# Antibody substitutions against a Clostridioides regulatory protein

Target, a regulatory protein from Clostridioides: MEFLGTRIRERRKELGLTIEQLSEKIDIGYNHLSNIERGRKIPSLSTFLELINALDISADIILKDSVEHVKPNVLNEITNKLEDLNPDQLRTVEEVLTVLIKNLKYLENKD

Starting antibody Fv, each chain numbered sequentially: VH: QVQLVQSGAEVKKPGASVKVSCKAFGYTSTDANSHWVRQAPGQGLEWVGWISIYDGKTNYAQKFQGRVTMTRDTSISTAYMELSRLRSDDTAVYYCARFDESEDDSFIWGQGTMVTVSS VL: DIQMTQSPSSVSASVGDRVTIACRASESVEGDVNWYQQRPGKAPQLLIYAADYLQSGVPSRFSGSGSGTDFTLTINSLQPEDFATYYCQQGFQKRLTFGGGTKLEIK

Structure prediction before any mutation:
């Protein structure tokens, strides 16, 4: 599970957290967290859930390279594009999507 | 390449205090917690506590609550452990240790500081 | 807190013998058990991490195994330098918890 550990480490670094800071958030030792990130140990389901909650990331994003049969979901890709947006930006996207969807439904009925 | 160098041996009377230092050399990661572990003569390893180099938070073993104070000085890469109201059963070698994230993800240990408490 | 119970407290053995040391955690530690060797007057030195990974520079006669709560250190074909005290330690929690130690003495 080297890809899982790498994804966890990458996300931790994206958030600017040290291994000690993440260890503090999820109440596991940093030896254990290091072993997970380096692919030496697979986390228990409980530890995995704590990790994805502390890292504010969906399980699908963390697991996507580790589960070869999982195909990209178009909705997940859209969610990923939106994830760095602030609330005002998200409102603008929602407004544009509303108009776009309305027009797509209109065109569907003409044909 | 990381090396932890501790202060020299101390001889103290019961009731006194001792402050042991642990200076890190040759290493770029200063984020790791500095742990302190002691070992009485002929006895096992006993965890005393840790201090976060990052934010100064501490966590002490219950046995030492109220008697131990850990501090750090990030400008000289040094952690300190002070143990007060010393008793003869505090006679031990006191080690510092830090987790090293670089190549091997392992603890680096200092050389130990002998503290002798005798009347 | 998780407690580490180590057995036996001492072992008497000869050069060339095989020795097995046991360590039990009071709760599951998700395989995060380290083994240390300590020679008299020296700081502990890491031998095994993550239950069964050999630290760099450690001879292959050392091995670790175990899962859940039960862990072992095995030394195949003891050498004179192996007569020391051995400690298990859990790394699952943020504090360091050591077993009571096993002194390996020459017979």
């Amino acid at each position: 599970m080297e890809f899982l550990g790498t994804r966890i480490r990458e996300r931790r670094k994206e958030l600017g957290l040290t291994i000690e800071q993440l260890s503090e958030k999820i109440d596991i030792g940093y030896n254990h967290l290091s072993n997970i990130e380096r692919g030496r140990k697979i986390p228990s389901l409980s530890t995995f859930l704590e990790l994805i909650n502390a890292l504010d990331i969906s399980a699908d994003i963390i697991l996507k390279d580790s589960v070869e049969h999982v195909k990209p979901n178009v909705l997940n890709e859209i969610t990923n594009k939106l994830e760095d947006l602030n609330p005002d930006q998200l409102r603008t996207v929602e407004e544009v999507l509303t108009v776009l969807i309305k027009n797509l439904k209109y065109l569907e009925n003409k044909d | 390449q990381v090396q932890l160098v501790q202060s020299g041996a101390e001889v103290k009377k019961p009731g006194a205090s001792v402050k042991v230092s642990c200076k890190a050399f040759g290493y770029t990661s200063t984020d790791a917690n500095s742990h302190w572990v002691r070992q009485a003569p002929g006895q096992g390893l006993e965890w005393v506590g840790w201090i976060s180099i990052y934010d100064g938070k501490t966590n002490y073993a219950q046995k030492f609550q109220g008697r131990v104070t850990m501090t750090r000085d990030t400008s000289i890469s040094t952690a300190y452990m002070e143990l007060s109201r010393l008793r003869s059963d505090d006679t031990a070698v006191y080690y510092c240790a830090r987790f090293d994230e670089s190549e091997d993800d392992s603890f680096i240990w200092g050389q130990g500081t002998m503290v002798t408490v005798s009347s | 807190d998780i407690q580490m119970t180590q057995s036996p407290s001492s072992v008497s053995a000869s050069v060339g013998d095989r020795v097995t040391i046991a360590c039990r955690a009071s709760e599951s530690v998700e395989g995060d058990v380290n083994w240390y060797q300590q020679r008299p007057g020296k700081a502990p030195q890491l031998l095994i991490y993550a239950a069964d990974y050999l630290q760099s520079g450690v001879p292959s006669r050392f091995s670790g195994s175990g899962s859940g709560t039960d862990f072992t250190l095995t030394i195949n074909s003891l050498q004179p330098e192996d007569f020391a005290t051995y400690y298990c330690q859990q790394g699952f929690q943020k504090r360091l918890t050591f077993g009571g130690g096993t002194k390996l003495e020459i017979k």

All structures and effects on binding described here come from computation, not from measurement.

## 1. Heavy F99I/light G91H

Q: How does heavy F99I/light G91H compare with the starting baseline?

A: Predicted affinity is lower. In the baseline, heavy Phe99 rests against target Tyr30, Asn31 and Ser34, and light Gly91 shares a backbone hydrogen bond with target His32. The mutant cannot be placed reliably, and neither substitution can be blamed alone.

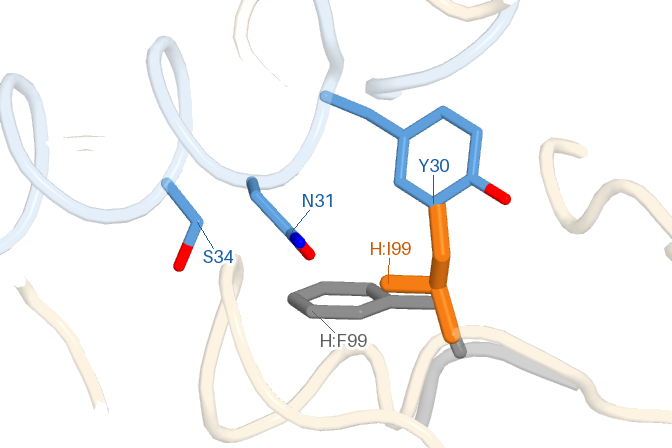
Heavy F99I laid onto the baseline pose near target Tyr30, Asn31 and Ser34, with the old side chain gray, the new orange and target residues blue. In every panel, a dashed line is a polar contact in that particular model; a bond that most other predictions lack is treated as absent in the text.

## 2. Heavy A32R

Q: What does a positive charge from heavy A32R do?

A: Predicted affinity is about the same. Alanine only grazes target Glu20, whereas arginine lies against it and forms a salt bridge. The cost of ordering and desolvating a long side chain may cancel that gain.

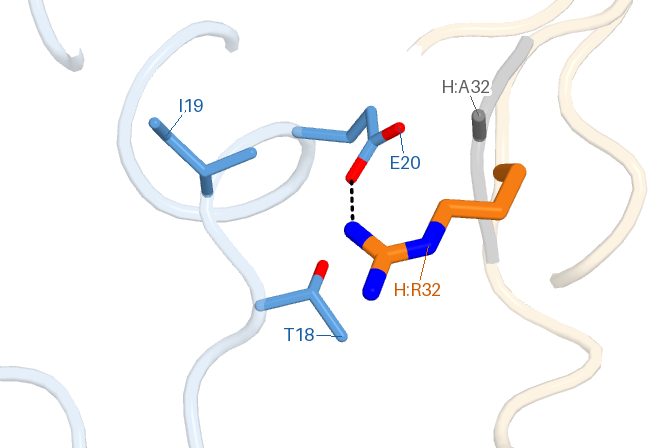
Heavy A32R beside target Thr18, Ile19 and Glu20.

## 3. Heavy F107Y/light A50V

Q: What follows from the slightly larger side chains of heavy F107Y/light A50V?

A: The modelled interface deteriorates. Heavy Phe107 originally contacts target Tyr30, while light Ala50 touches target Lys41 and hydrogen-bonds to it through the backbone. Either site might be crowded, but no dependable structure emerges to show this.

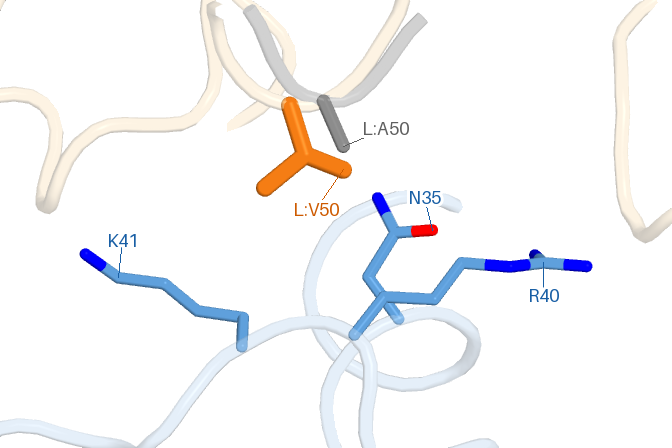
Light A50V near target Asn35, Arg40 and Lys41.

## 4. Heavy D31N

Q: Does removing a charge with heavy D31N matter?

A: Predicted affinity hardly moves. Aspartate sits against target Thr18, and asparagine only brushes Thr18 and Glu20. The hydrogen bond to target Tyr30 passes from heavy His35 to heavy Asn33. The charge seems dispensable in this baseline.

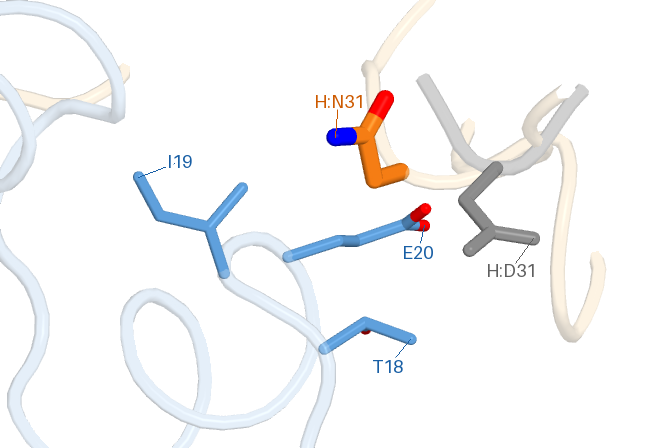
Heavy D31N with target Thr18, Ile19 and Glu20.

## 5. Heavy F107Q/light E30H

Q: How does heavy F107Q/light E30H fare?

A: The pair is predicted to diminish binding. It replaces both the ring touching target Tyr30 and a glutamate that hydrogen-bonds to target His32, Ser44 and Thr47. Histidine probably cannot reproduce that network, though the mutant's contacts are uncertain and either change could be responsible.

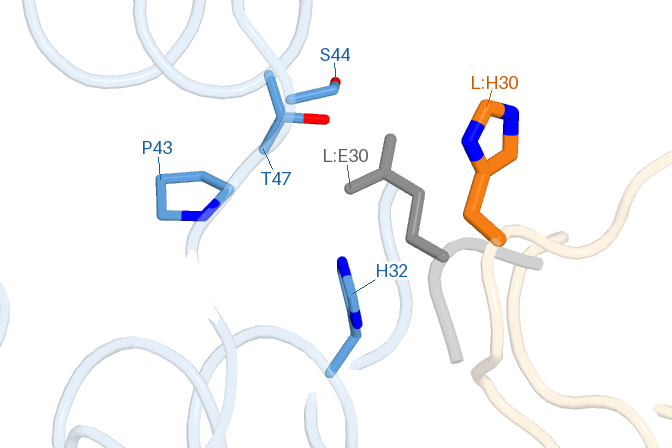
Light E30H laid onto the baseline pose near target His32, Pro43, Ser44 and Thr47.

## 6. Light A50S/G91Y

Q: What is the effect of light A50S/G91Y?

A: Predicted affinity falls. Both original residues are small and bond through their backbones, light Ala50 to target Lys41 and light Gly91 to target His32. Tyrosine may obstruct so close an approach, but the double mutant yields no trustworthy pose.

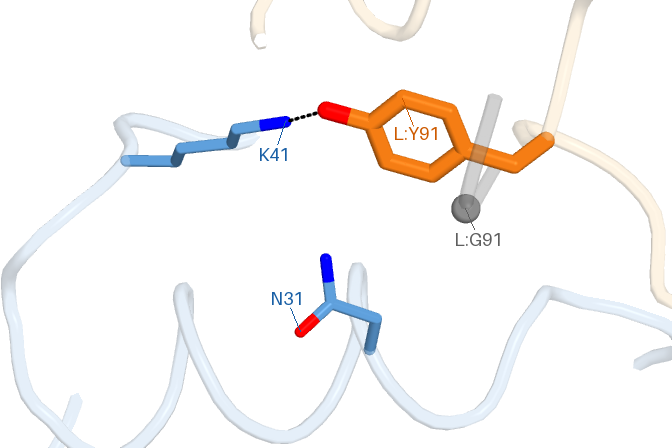
Light G91Y near target Asn31 and Lys41.

## 7. Heavy N33Q

Q: What happens when heavy N33Q lengthens an amide side chain?

A: Predicted affinity rises sharply, and this mutant becomes the baseline. Glutamine keeps asparagine's contact with target Tyr30 and also reaches target Glu20. Nearby, heavy Asp31 gains hydrogen bonds to target Tyr30 and the Ile19 backbone. Heavy His35 loses its hold on that tyrosine, while heavy Glu101 no longer sits close to the like-charged target Glu20. The extra methylene probably works partly by letting its neighbours settle differently.

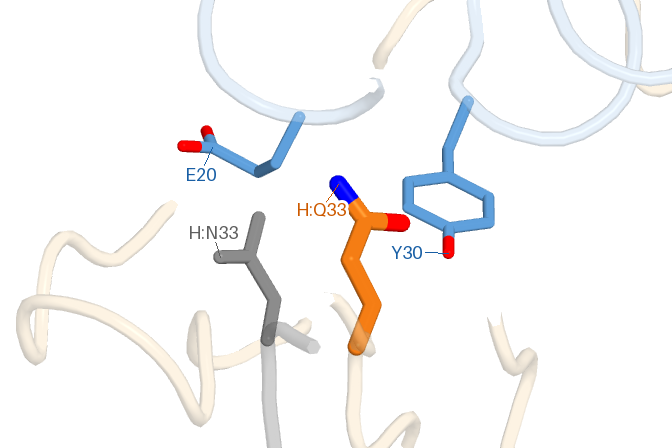
Heavy N33Q with target Glu20 and Tyr30.

## 8. Heavy Y54S

Q: What comes of removing a ring with heavy Y54S?

A: Predicted affinity holds steady. Tyrosine leans on target Thr18, whereas serine makes no lasting contact, suggesting that this ring contributes little.

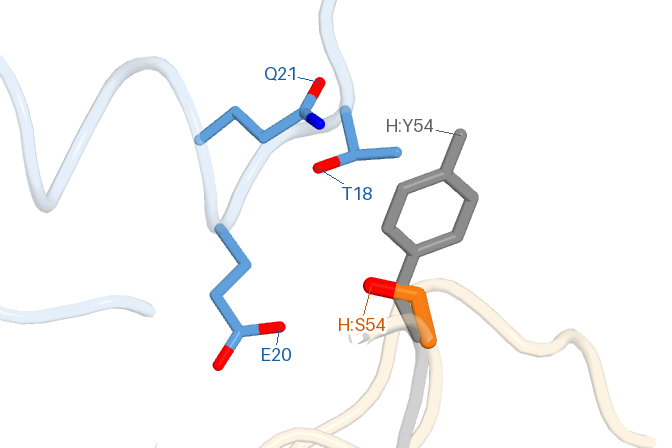
Heavy Y54S near target Thr18, Glu20 and Gln21.

## 9. Heavy E103S

Q: How does the interface respond to heavy E103S in CDR-H3?

A: The modelled interface is essentially unchanged. Glutamate has no stable partner and serine merely skims target Arg38, so neither appears to matter much.

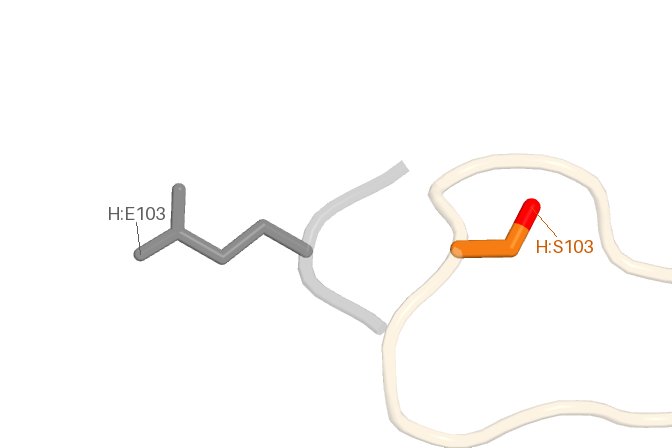
Heavy E103S, with the baseline laid onto the mutant's pose and no target residue close enough to draw.

## 10. Heavy D55K/light G31E

Q: What do the charge changes in heavy D55K/light G31E produce?

A: Predicted affinity is far lower. Heavy Asp55 lies near target Glu20 and light Gly31 near target Lys41, so both new charges look complementary. Yet the mutant has no reliable placement, and the old contacts do not explain why.

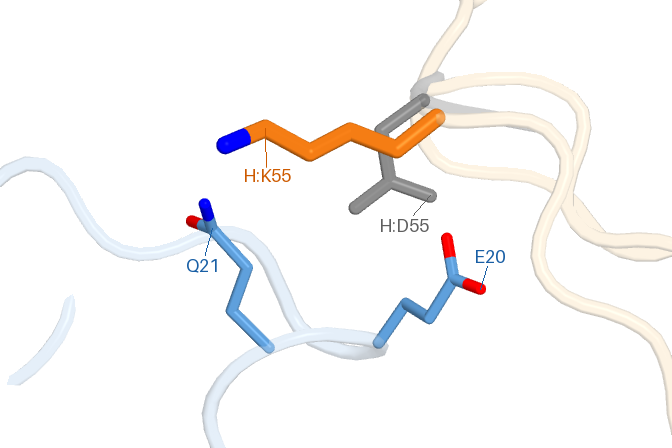
Heavy D55K near target Glu20 and Gln21.

## 11. Heavy D31R

Q: What does reversing a charge with heavy D31R do?

A: It is expected to hurt binding. Arginine still touches target Thr18 but loses aspartate's hydrogen bonds to target Ile19 and Tyr30. Those bonds arrived with heavy N33Q, which may explain why the earlier baseline tolerates asparagine here.

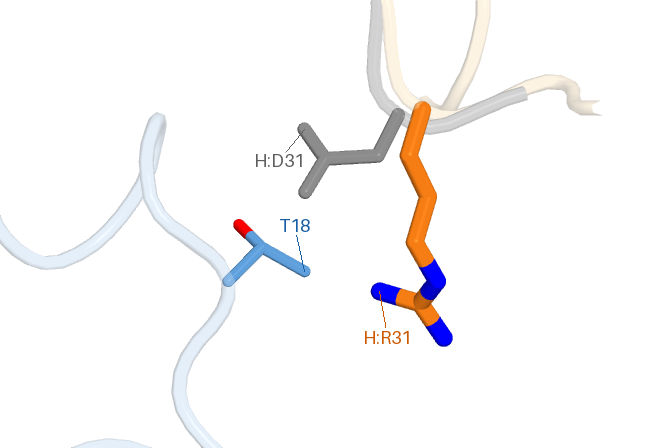
Heavy D31R beside target Thr18, with the baseline laid onto the mutant's pose.

## 12. Light Y53W

Q: Does the larger ring of light Y53W make a difference?

A: Predicted affinity stays level. Both rings lie against target Arg40. Tryptophan adds a hydrogen bond to that residue's backbone, perhaps only replacing one made with water.

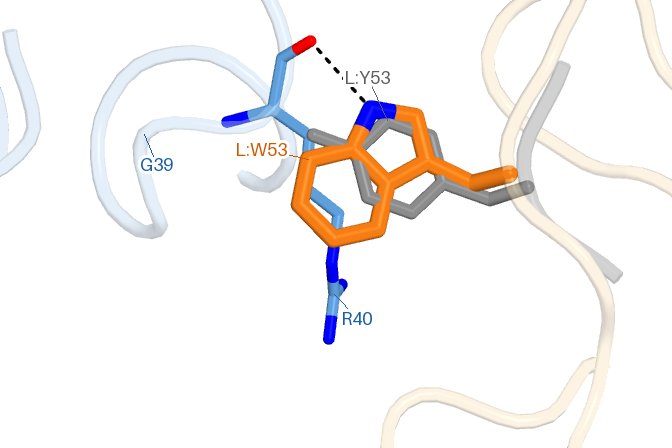
Light Y53W with target Gly39 and Arg40.

## 13. Light G91Y

Q: How does light G91Y behave on its own?

A: The modelled interface deteriorates severely. Glycine sits at the edge of contact with target Gly29, Asn31 and His32, and the mutant finds no convincing pose. A lack of room, or a need for glycine's flexibility, would fit this result and the earlier pairs containing histidine or tyrosine here.

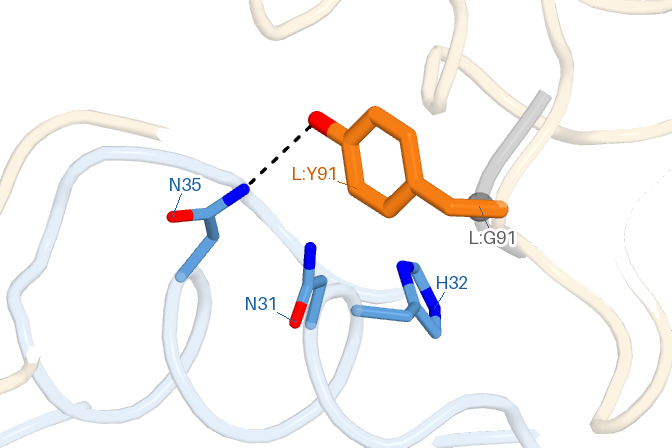
Light G91Y near target Asn31, His32 and Asn35.

## 14. Light D32K

Q: What results from light D32K in CDR-L1?

A: Predicted affinity falls steeply. Aspartate hydrogen-bonds to His32 and Asn35 on a target helix. Lysine's contacts cannot be established, but it may be too long, or its charge may be unwelcome.

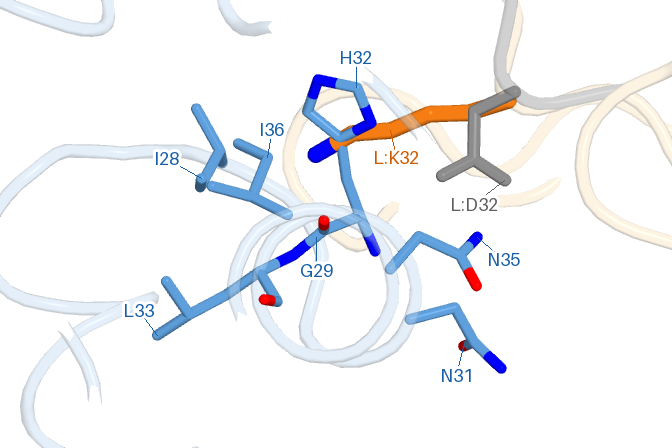
Light D32K laid onto the baseline pose near target residues including Asn31, His32 and Asn35.

## 15. Light D32S

Q: What about light D32S at the same position?

A: It is predicted to boost binding and joins the baseline. Serine gives up the bond to the target His32 backbone but keeps those to the His32 and Asn35 side chains. Light Gly91 regains its backbone bond with target His32, and heavy Ser52 bonds to target Glu20. A small, neutral hydroxyl seems to suit this helix better than either charged residue.

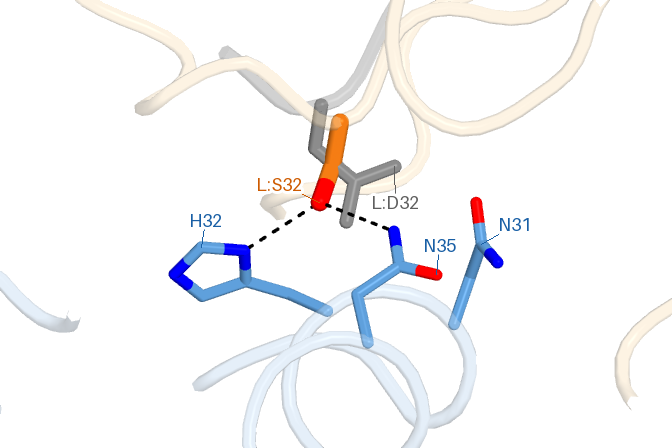
Light D32S with target Asn31, His32 and Asn35.

## 16. Heavy D31G/light G31S

Q: Where does heavy D31G/light G31S stand against this baseline?

A: Predicted affinity is much lower. Heavy Gly31 retains the backbone bond to target Tyr30 but loses target Thr18 and Ile19. Light Ser31 meets target Lys41 more fully than glycine does, while light Ala50 loses its bond to that lysine. Removing the aspartate is a plausible cause, although both substitutions may contribute.

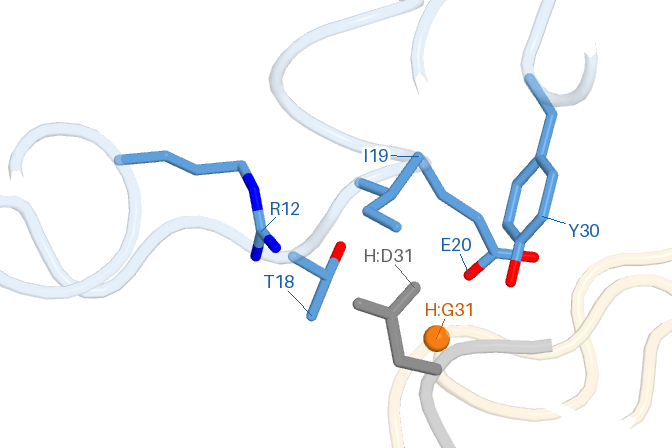
Heavy D31G near target Arg12, Thr18, Ile19, Glu20 and Tyr30.

## 17. Heavy D104P/light K94R

Q: What is the net effect of heavy D104P/light K94R?

A: The modelled interface improves, and both substitutions are carried forward. Proline rests on target Arg38, giving up aspartate's salt bridges to target Arg38 and Arg40. Arginine exchanges lysine's bridges to target Glu24 and Asp27 for one to Glu20, adding a hydrogen bond to Ser23 and contact with Ile28. Heavy Lys57 now pairs with target Glu24. Arginine's reach or a stiffer CDR-H3 could be responsible, since neither is tested alone.

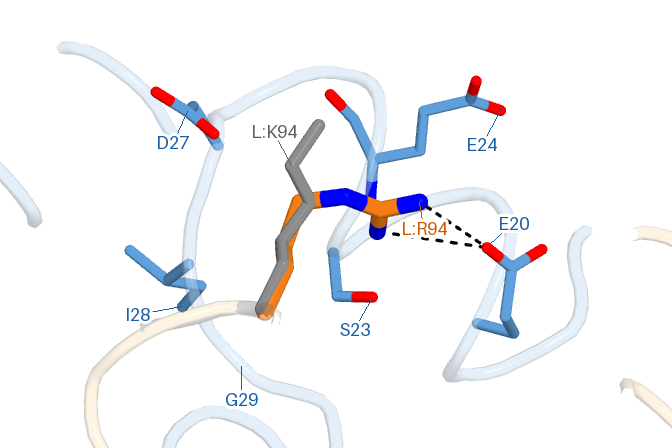
Light K94R among target Glu20, Ser23, Glu24, Asp27, Ile28 and Gly29.

## 18. Light Y53R

Q: What happens when light Y53R swaps a ring for a charge?

A: Predicted affinity barely changes. Arginine lies against target Arg40 despite their like charges. Tyrosine, tryptophan and arginine all offer a flat surface, which may be enough here.

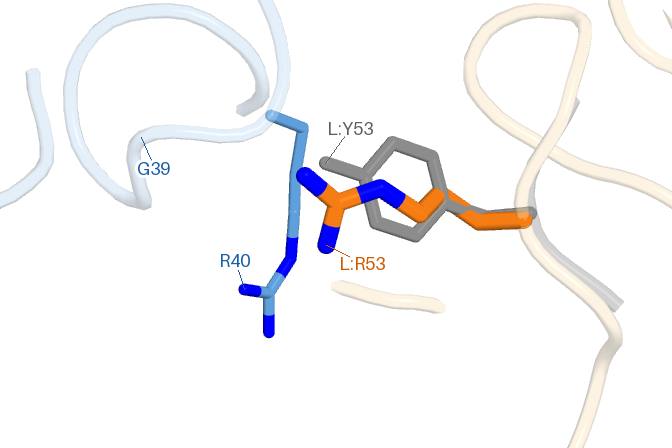
Light Y53R with target Gly39 and Arg40.

## What the target wants from a binder

The best design carries heavy N33Q/D104P and light D32S/K94R. Its predicted affinity is far higher than the starting design's, and its interface is modelled with confidence.

Final sequence: VH: QVQLVQSGAEVKKPGASVKVSCKAFGYTSTDAQSHWVRQAPGQGLEWVGWISIYDGKTNYAQKFQGRVTMTRDTSISTAYMELSRLRSDDTAVYYCARFDESEPDSFIWGQGTMVTVSS VL: DIQMTQSPSSVSASVGDRVTIACRASESVEGSVNWYQQRPGKAPQLLIYAADYLQSGVPSRFSGSGSGTDFTLTINSLQPEDFATYYCQQGFQRRLTFGGGTKLEIK

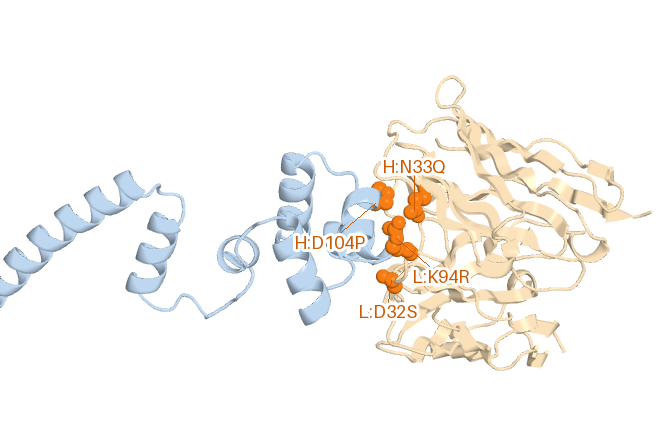
The final complex, with the target pale blue, the binder pale orange and side chains that differ from the start as orange spheres.

Around target Ile19, Glu20 and Tyr30, the predictions favor glutamine at heavy 33 together with a hydrogen-bonding aspartate at heavy 31. Against target His32 and Asn35, they favor small residues: serine at light 32 and glycine at light 91. Arginine at light 94, facing the target's acidic stretch from Glu20 to Asp27, is favored jointly with proline at heavy 104.

The aromatic heavy Phe99, the hydrogen-bonding light Glu30 and the compact light Ala50 also support the modelled interface, though they are varied only in pairs. Heavy 32, 54 and 103 and light 53 tolerate the substitutions tried.

The predictions argue against bulk at light 91, lysine at light 32 and arginine at heavy 31. They also give little reason to add a charge simply because an opposite one lies nearby: on this surface, fit appears to matter more.